The starting design is an 80-residue minibinder modelled against a helical face of a PIN like domain-containing protein from Companilactobacillus.

Target sequence: MITTGKTAVLDTSVFFERFLTYRVVFNEYFKTMELIERGETLKHETYSRLADNFLLNVKKYNLFCQSFIKKYKLTNTKIEEKLDNYFSELISSLKCIDENTNQLNKSQMRLAQQRIQSTENEFVNSMKLKFN

Starting design: MKTAEEQLEEILKKKNYLTFLLSLREFLKSVSDEEFSKVSPETLKKVEERLREAIKNGKEGTSELAEEMLKRLKEKIKRV

Here is the predicted structure of the unmutated complex.
Amino acid sequence: MITTGKTAVLDTSVFFERFLTYRVVFNEYFKTMELIERGETLKHETYSRLADNFLLNVKKYNLFCQSFIKKYKLTNTKIEEKLDNYFSELISSLKCIDENTNQLNKSQMRLAQQRIQSTENEFVNSMKLKFN
Amino acid sequence: MKTAEEQLEEILKKKNYLTFLLSLREFLKSVSDEEFSKVSPETLKKVEERLREAIKNGKEGTSELAEEMLKRLKEKIKRV
């Protein structure tokens, strides 16, 4: 039941444009985590505010992705599974900072970024195979 | 504006666990104790059951977020 007409081409184009935008958004949070580690961030900024804002953006992006999943009847498919893997890794990445001490575990951050990129690639590739 | 009860009913309709959890997180952050106290015990029970399902069936990040949301829900219930 997946249509390849002009509407689907436009929808998938918008989807990939939004994906690139959110990739930048999430990368900015990792840059901010590095700034906290180096002590270049303002003293009143705390990890809990960063985590709250990060998760708000994850929610906004998740809602967008889920509306696409519903429209193209991809619920309970391998595509949705790969999307859920991606979002799960995004959420797990917050564990690289101890929110009580604001100490960054750089090796865990690097591993989290690698896992995010891996699940991201799996999801994007599955979308490209489905929609060209 | 939607009541706290109506907001939770909409959140419960979200079938994807992560969508449910992220929406619930924002609701718990924003809802006043007064509005939350008006939520029926039946609706709170449904939310708790859904959270326990997410803990059991969710992938690592999802399950961990669900555990945190269950903790926050119980703290909110205790306060009111």

On the binder's helix 2, Leu18 rests against target Asp84 and Phe87, Leu22 lies across target Val58, Lys59 and Asn62, and Arg25 pairs with target Asp52. On helix 5, Glu60 and Glu64 form salt bridges with target Lys95, while Leu65 meets target Ile91. The binder's loop residues Asn16 and Lys59 add further contacts. All structures and changes in binding described here are computed, not measured.

Each mutation is made on the baseline, the best design so far, and compared with it.

## Trial 1: L18Y

Q: What does L18Y, an aromatic ring on helix 2, do?

A: It comes out behind in the prediction. Leu18 sits against target Asp84 and Phe87, whereas the tyrosine variant cannot be placed reliably. The larger ring may not fit that space.

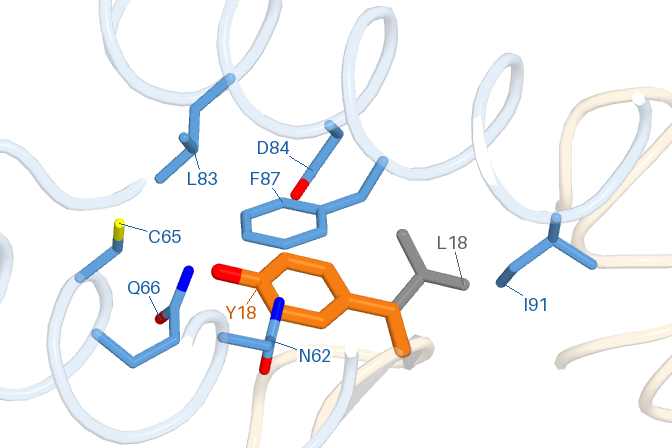
L18Y laid onto the earlier pose near target Asp84 and Phe87, with the old side chain gray, the new one orange and target residues blue. Each close-up shows one of several predicted models, with close polar atoms joined by dashes; the discussion ignores those that don't recur across predictions.

## Trial 2: L22R

Q: How does L22R fare, adding a positive charge to helix 2?

A: The calculation disfavors it. Leu22 contacts target Val58, Lys59 and Asn62, and with arginine no dependable arrangement emerges. A charge plausibly sits poorly beside a valine and a lysine.

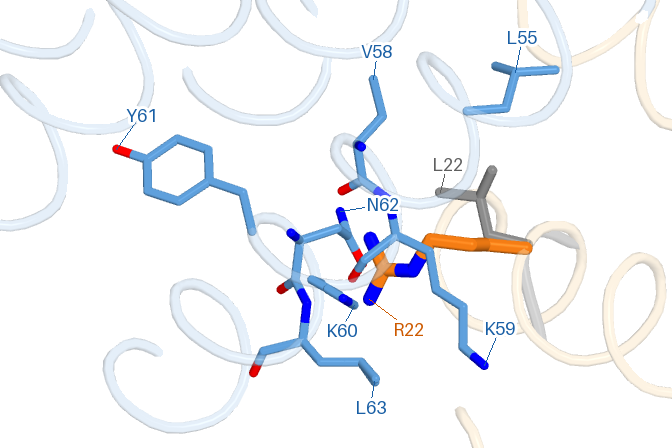
L22R overlaid on the earlier pose, with target Val58, Lys59 and Asn62.

## Trial 3: L51I

Q: Does L51I, which moves a side-chain branch in helix 4, matter?

A: It comes out ahead in the prediction and joins the baseline. Neither residue keeps a steady contact with the target, so the contacts do not explain the gain.

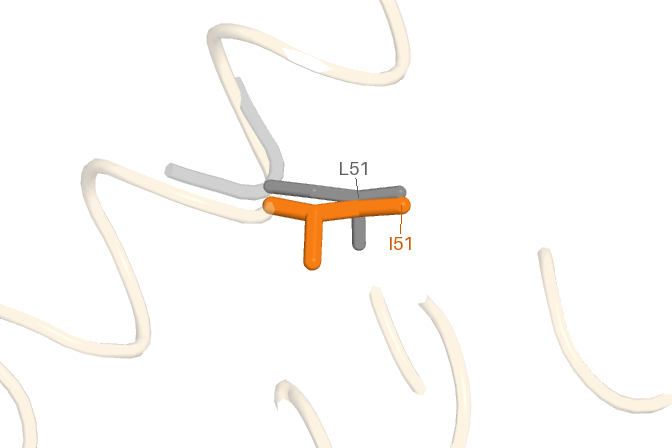
L51I, with no target residue near enough to draw.

## Trial 4: L22F

Q: What about L22F, still hydrophobic but larger?

A: It falls far behind in the prediction. Leucine's fit against target Val58, Lys59 and Asn62 gives way to an uncertain placement. Since arginine is also larger than leucine, limited room could account for both results.

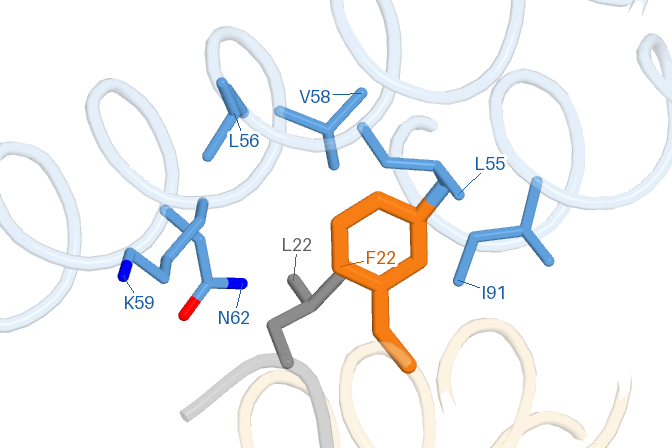
L22F among target Leu55, Val58, Lys59 and Asn62.

## Trial 5: N16R

Q: What happens when N16R puts a long, charged side chain in the loop?

A: The calculation strongly disfavors it. Asn16 touches target Gln66 and hydrogen-bonds to target Glu80 and Asp84. Those acids might seem to invite arginine, yet the variant has no reliable pose, perhaps because the side chain is too long.

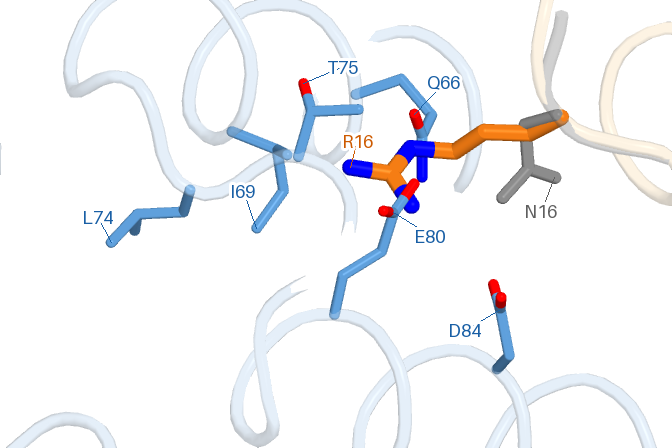
N16R superimposed on the earlier pose, beside target Gln66, Glu80 and Asp84.

## Trial 6: E60R

Q: How does E60R, a charge reversal on helix 5, compare?

A: It is favored by the calculation and is carried forward with L51I. Glu60's salt bridge to target Lys95 goes, but Arg60 pairs with target Glu89, hydrogen-bonds to target Ser92 and makes a backbone hydrogen bond with target Ser88. Binder Glu64 also gains a bond to that Ser92. This network apparently outweighs the like charge of nearby target Arg115.

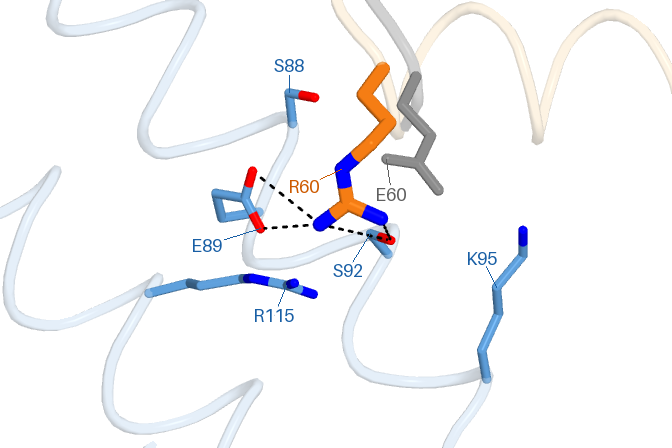
E60R with target Ser88, Glu89, Ser92, Lys95 and Arg115.

## Trial 7: L18K

Q: What follows from L18K, a flexible, charged replacement?

A: The design comes out far behind in the prediction. In the baseline, Leu18 now lies against target Phe87 and Ile91; with lysine, the binder's position is uncertain. Burying a charge beside these hydrophobic residues is probably costly.

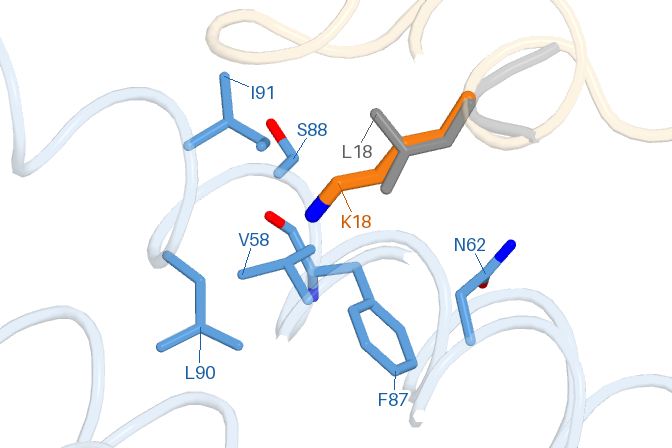
L18K laid onto the earlier pose near target Asn62, Phe87 and Ile91.

## Trial 8: R60K

Q: Can lysine stand in for arginine in R60K?

A: The swap is disfavored by the calculation. Lys60 only grazes target Ser88, without arginine's links to target Glu89 and Ser92, and binder Glu64 loses its bond to that serine too. Charge alone seems insufficient without arginine's reach and broad hydrogen-bonding tip.

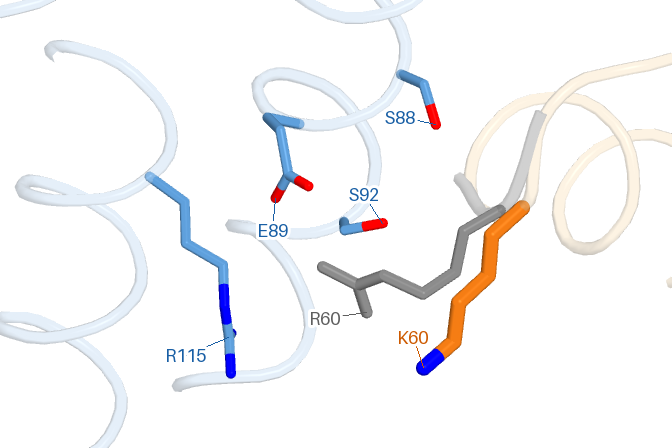
R60K beside target Ser88, Glu89 and Ser92.

## Trial 9: S23H

Q: Where does S23H, on helix 2, leave the design?

A: Behind in the prediction. Ser23 hydrogen-bonds to target Lys59, while histidine simply leans on it, and binder Glu26 loses its salt bridge to the same lysine. Binder Asn16 regains bonds to target Glu80 and Asp84, but binder Leu18 and Leu22 lose touch with target Ile91 and Leu55, respectively. The losses appear to outweigh the gains.

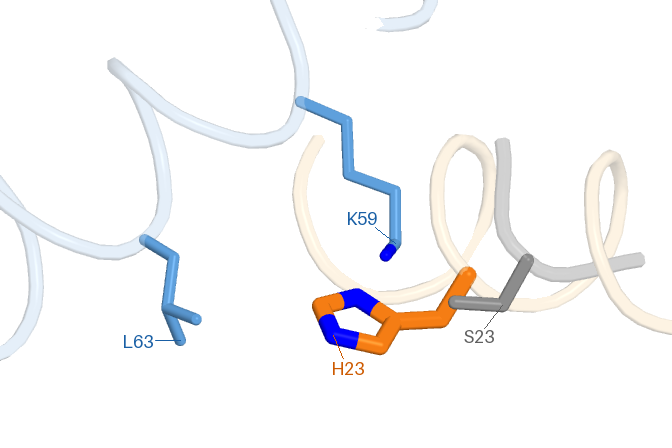
S23H next to target Lys59 and Leu63.

## Trial 10: L18R

Q: How does arginine do in L18R?

A: It is heavily disfavored by the calculation. Leucine's contacts with target Phe87 and Ile91 are replaced by no trustworthy pose. As with lysine, a long, charged side chain seems ill-suited to this patch.

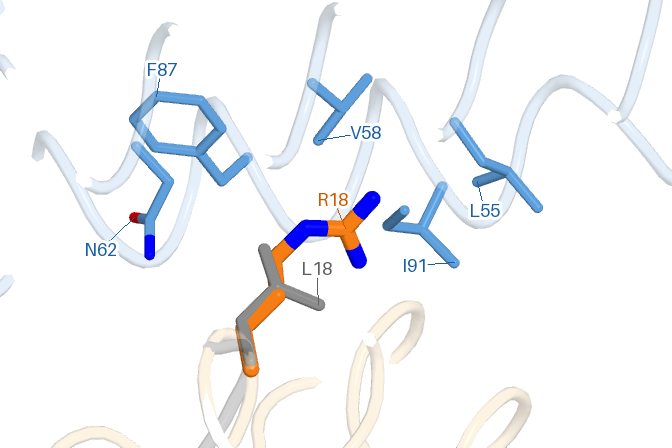
L18R overlaid on the earlier pose, with target Val58, Phe87 and Ile91.

## Trial 11: N16M

Q: What if N16M makes the loop residue nonpolar?

A: The prediction puts it far behind. Baseline Asn16 now hydrogen-bonds to target Asn62 and rests on target Gln66, while the methionine variant cannot be positioned with confidence. Both the added length and the missing amide may contribute.

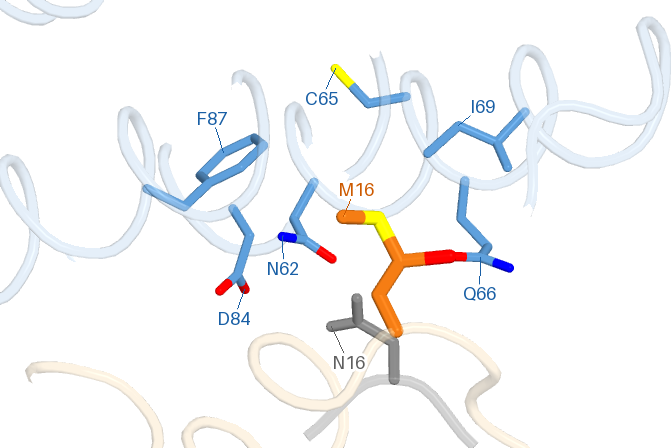
N16M near target Asn62, Gln66 and Asp84.

## Trial 12: R60L

Q: What is the effect of R60L, which removes the charge near target Arg115?

A: The calculation disfavors it by a wide margin, and no reliable pose results. Leucine avoids the like charge but cannot make arginine's side-chain bonds to target Glu89 and Ser92, which likely matter more.

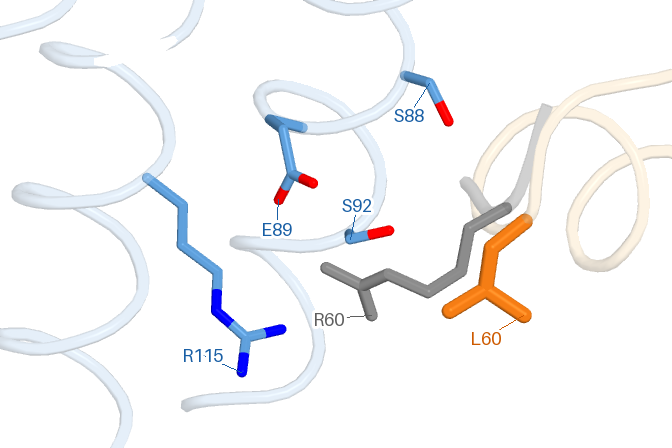
R60L with target Glu89, Ser92 and Arg115.

## Trial 13: R60I

Q: Does R60I, with its different branching, behave differently?

A: It too comes out far behind in the prediction, with its placement unresolved. Isoleucine offers no polar group to target Glu89 or Ser92, supporting the inference that this site rewards hydrogen bonding.

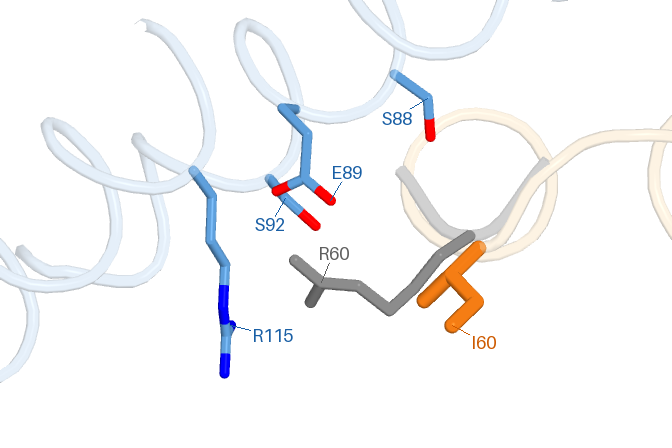
R60I alongside target Ser88, Glu89 and Ser92.

## Trial 14: K59F

Q: How does K59F, in a binder loop, turn out?

A: The calculation strongly disfavors it. Binder Lys59 forms a salt bridge with target Glu81 and touches target Asp84. Phenylalanine contacts target Asp84, Phe87 and Ser88 but gives up the bridge. Despite some new contacts elsewhere, binder Asn16, Leu18 and Thr19 lose theirs with target Gln66, Phe87 and Asn62, respectively, suggesting that the ring unsettles the neighboring interface.

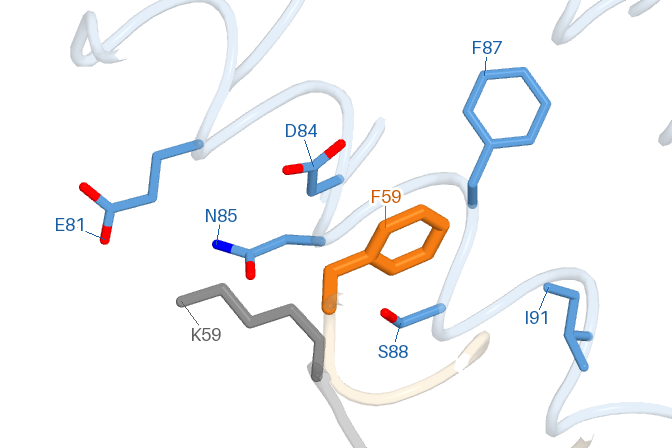
K59F among target Glu81, Asp84, Phe87 and Ser88.

## Trial 15: N16I

Q: What does a compact hydrophobic residue do in N16I?

A: It comes out behind in the prediction. Ile16 keeps the contact with target Gln66 but loses the hydrogen bond to target Asn62, which binder Leu18 now touches. That extra packing apparently does not make up for the amide.

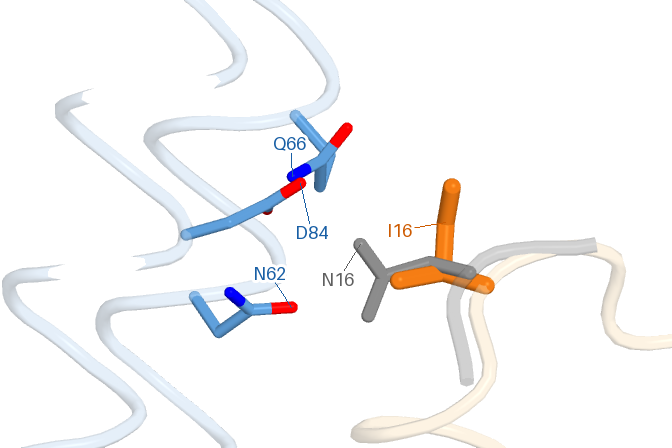
N16I with target Asn62, Gln66 and Asp84.

## Trial 16: L18T

Q: How does L18T, smaller and polar, compare?

A: The calculation favors it, and it enters the baseline. Thr18 sits against target Asn62 instead of target Phe87 and Ile91. Taken with tyrosine, lysine and arginine, this suggests that a small, uncharged side chain fits best, though the contacts alone do not explain the gain.

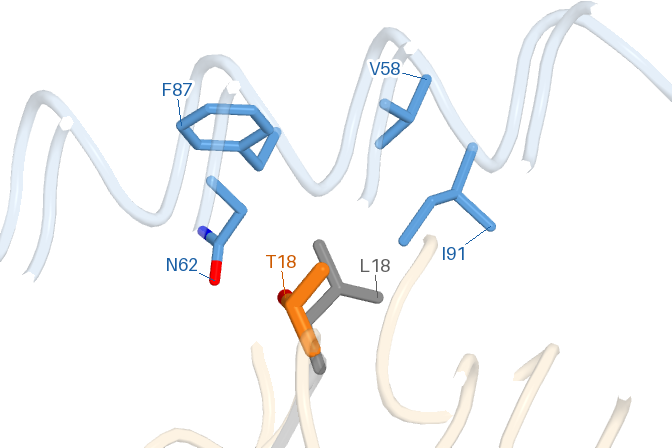
L18T near target Asn62, Phe87 and Ile91.

## Trial 17: R25L

Q: What comes of R25L, farther along helix 2?

A: It is disfavored by the calculation, so Arg25 stays. Arginine pairs with target Asp52 and lies against target Leu55, whereas leucine only brushes the latter. Both charge and reach seem useful here.

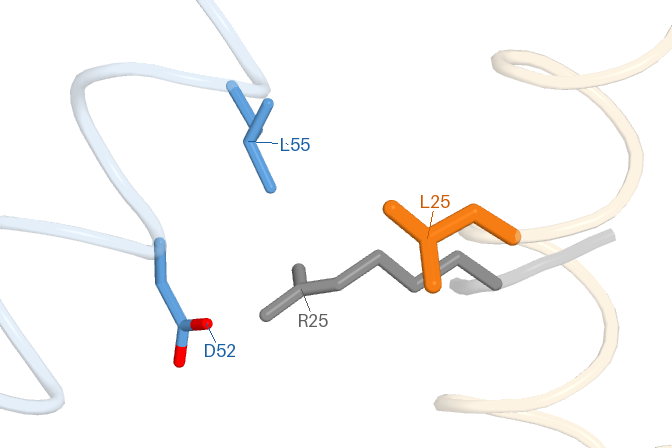
R25L beside target Asp52 and Leu55.

## What the target wants

The best design of the series is L18T+L51I+E60R. It comes out far ahead of the start in the prediction, with a confidently modelled interface.

Final design: MKTAEEQLEEILKKKNYTTFLLSLREFLKSVSDEEFSKVSPETLKKVEERIREAIKNGKRGTSELAEEMLKRLKEKIKRV

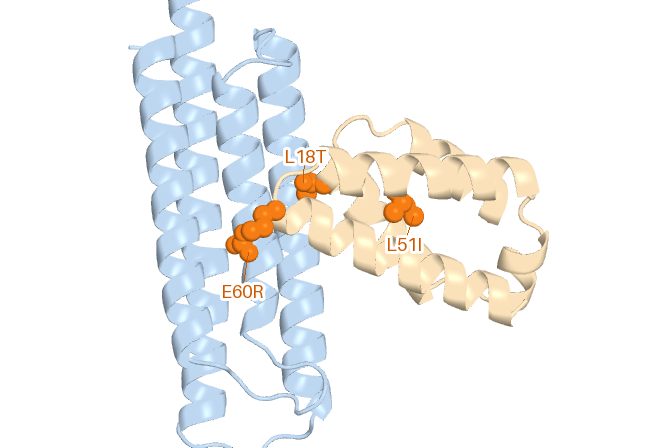
The final complex, with the target pale blue, the binder pale orange and the side chains of L18T+L51I+E60R as orange spheres.

In and around the binder's helix 2, the predictions favor modest, uncharged side chains: Asn16 by target Gln66, Thr18 against target Asn62, and Leu22 on target Leu55, Val58 and Lys59. Serine is preferred to histidine at binder position 23 and, away from the interface, isoleucine to leucine at 51.

They also favor long, positive side chains facing the target's acids: binder Arg25 at Asp52, binder Lys59 at Glu81 and binder Arg60 at Glu89, where lysine is no substitute. Binder Thr19, Glu26, Lys29, Gly61, Glu64 and Leu65 complete the interface but are untested. For predicted binding, the things to avoid are larger side chains at 16, 18 and 22, and hydrophobic replacements at 16, 25, 59 and 60.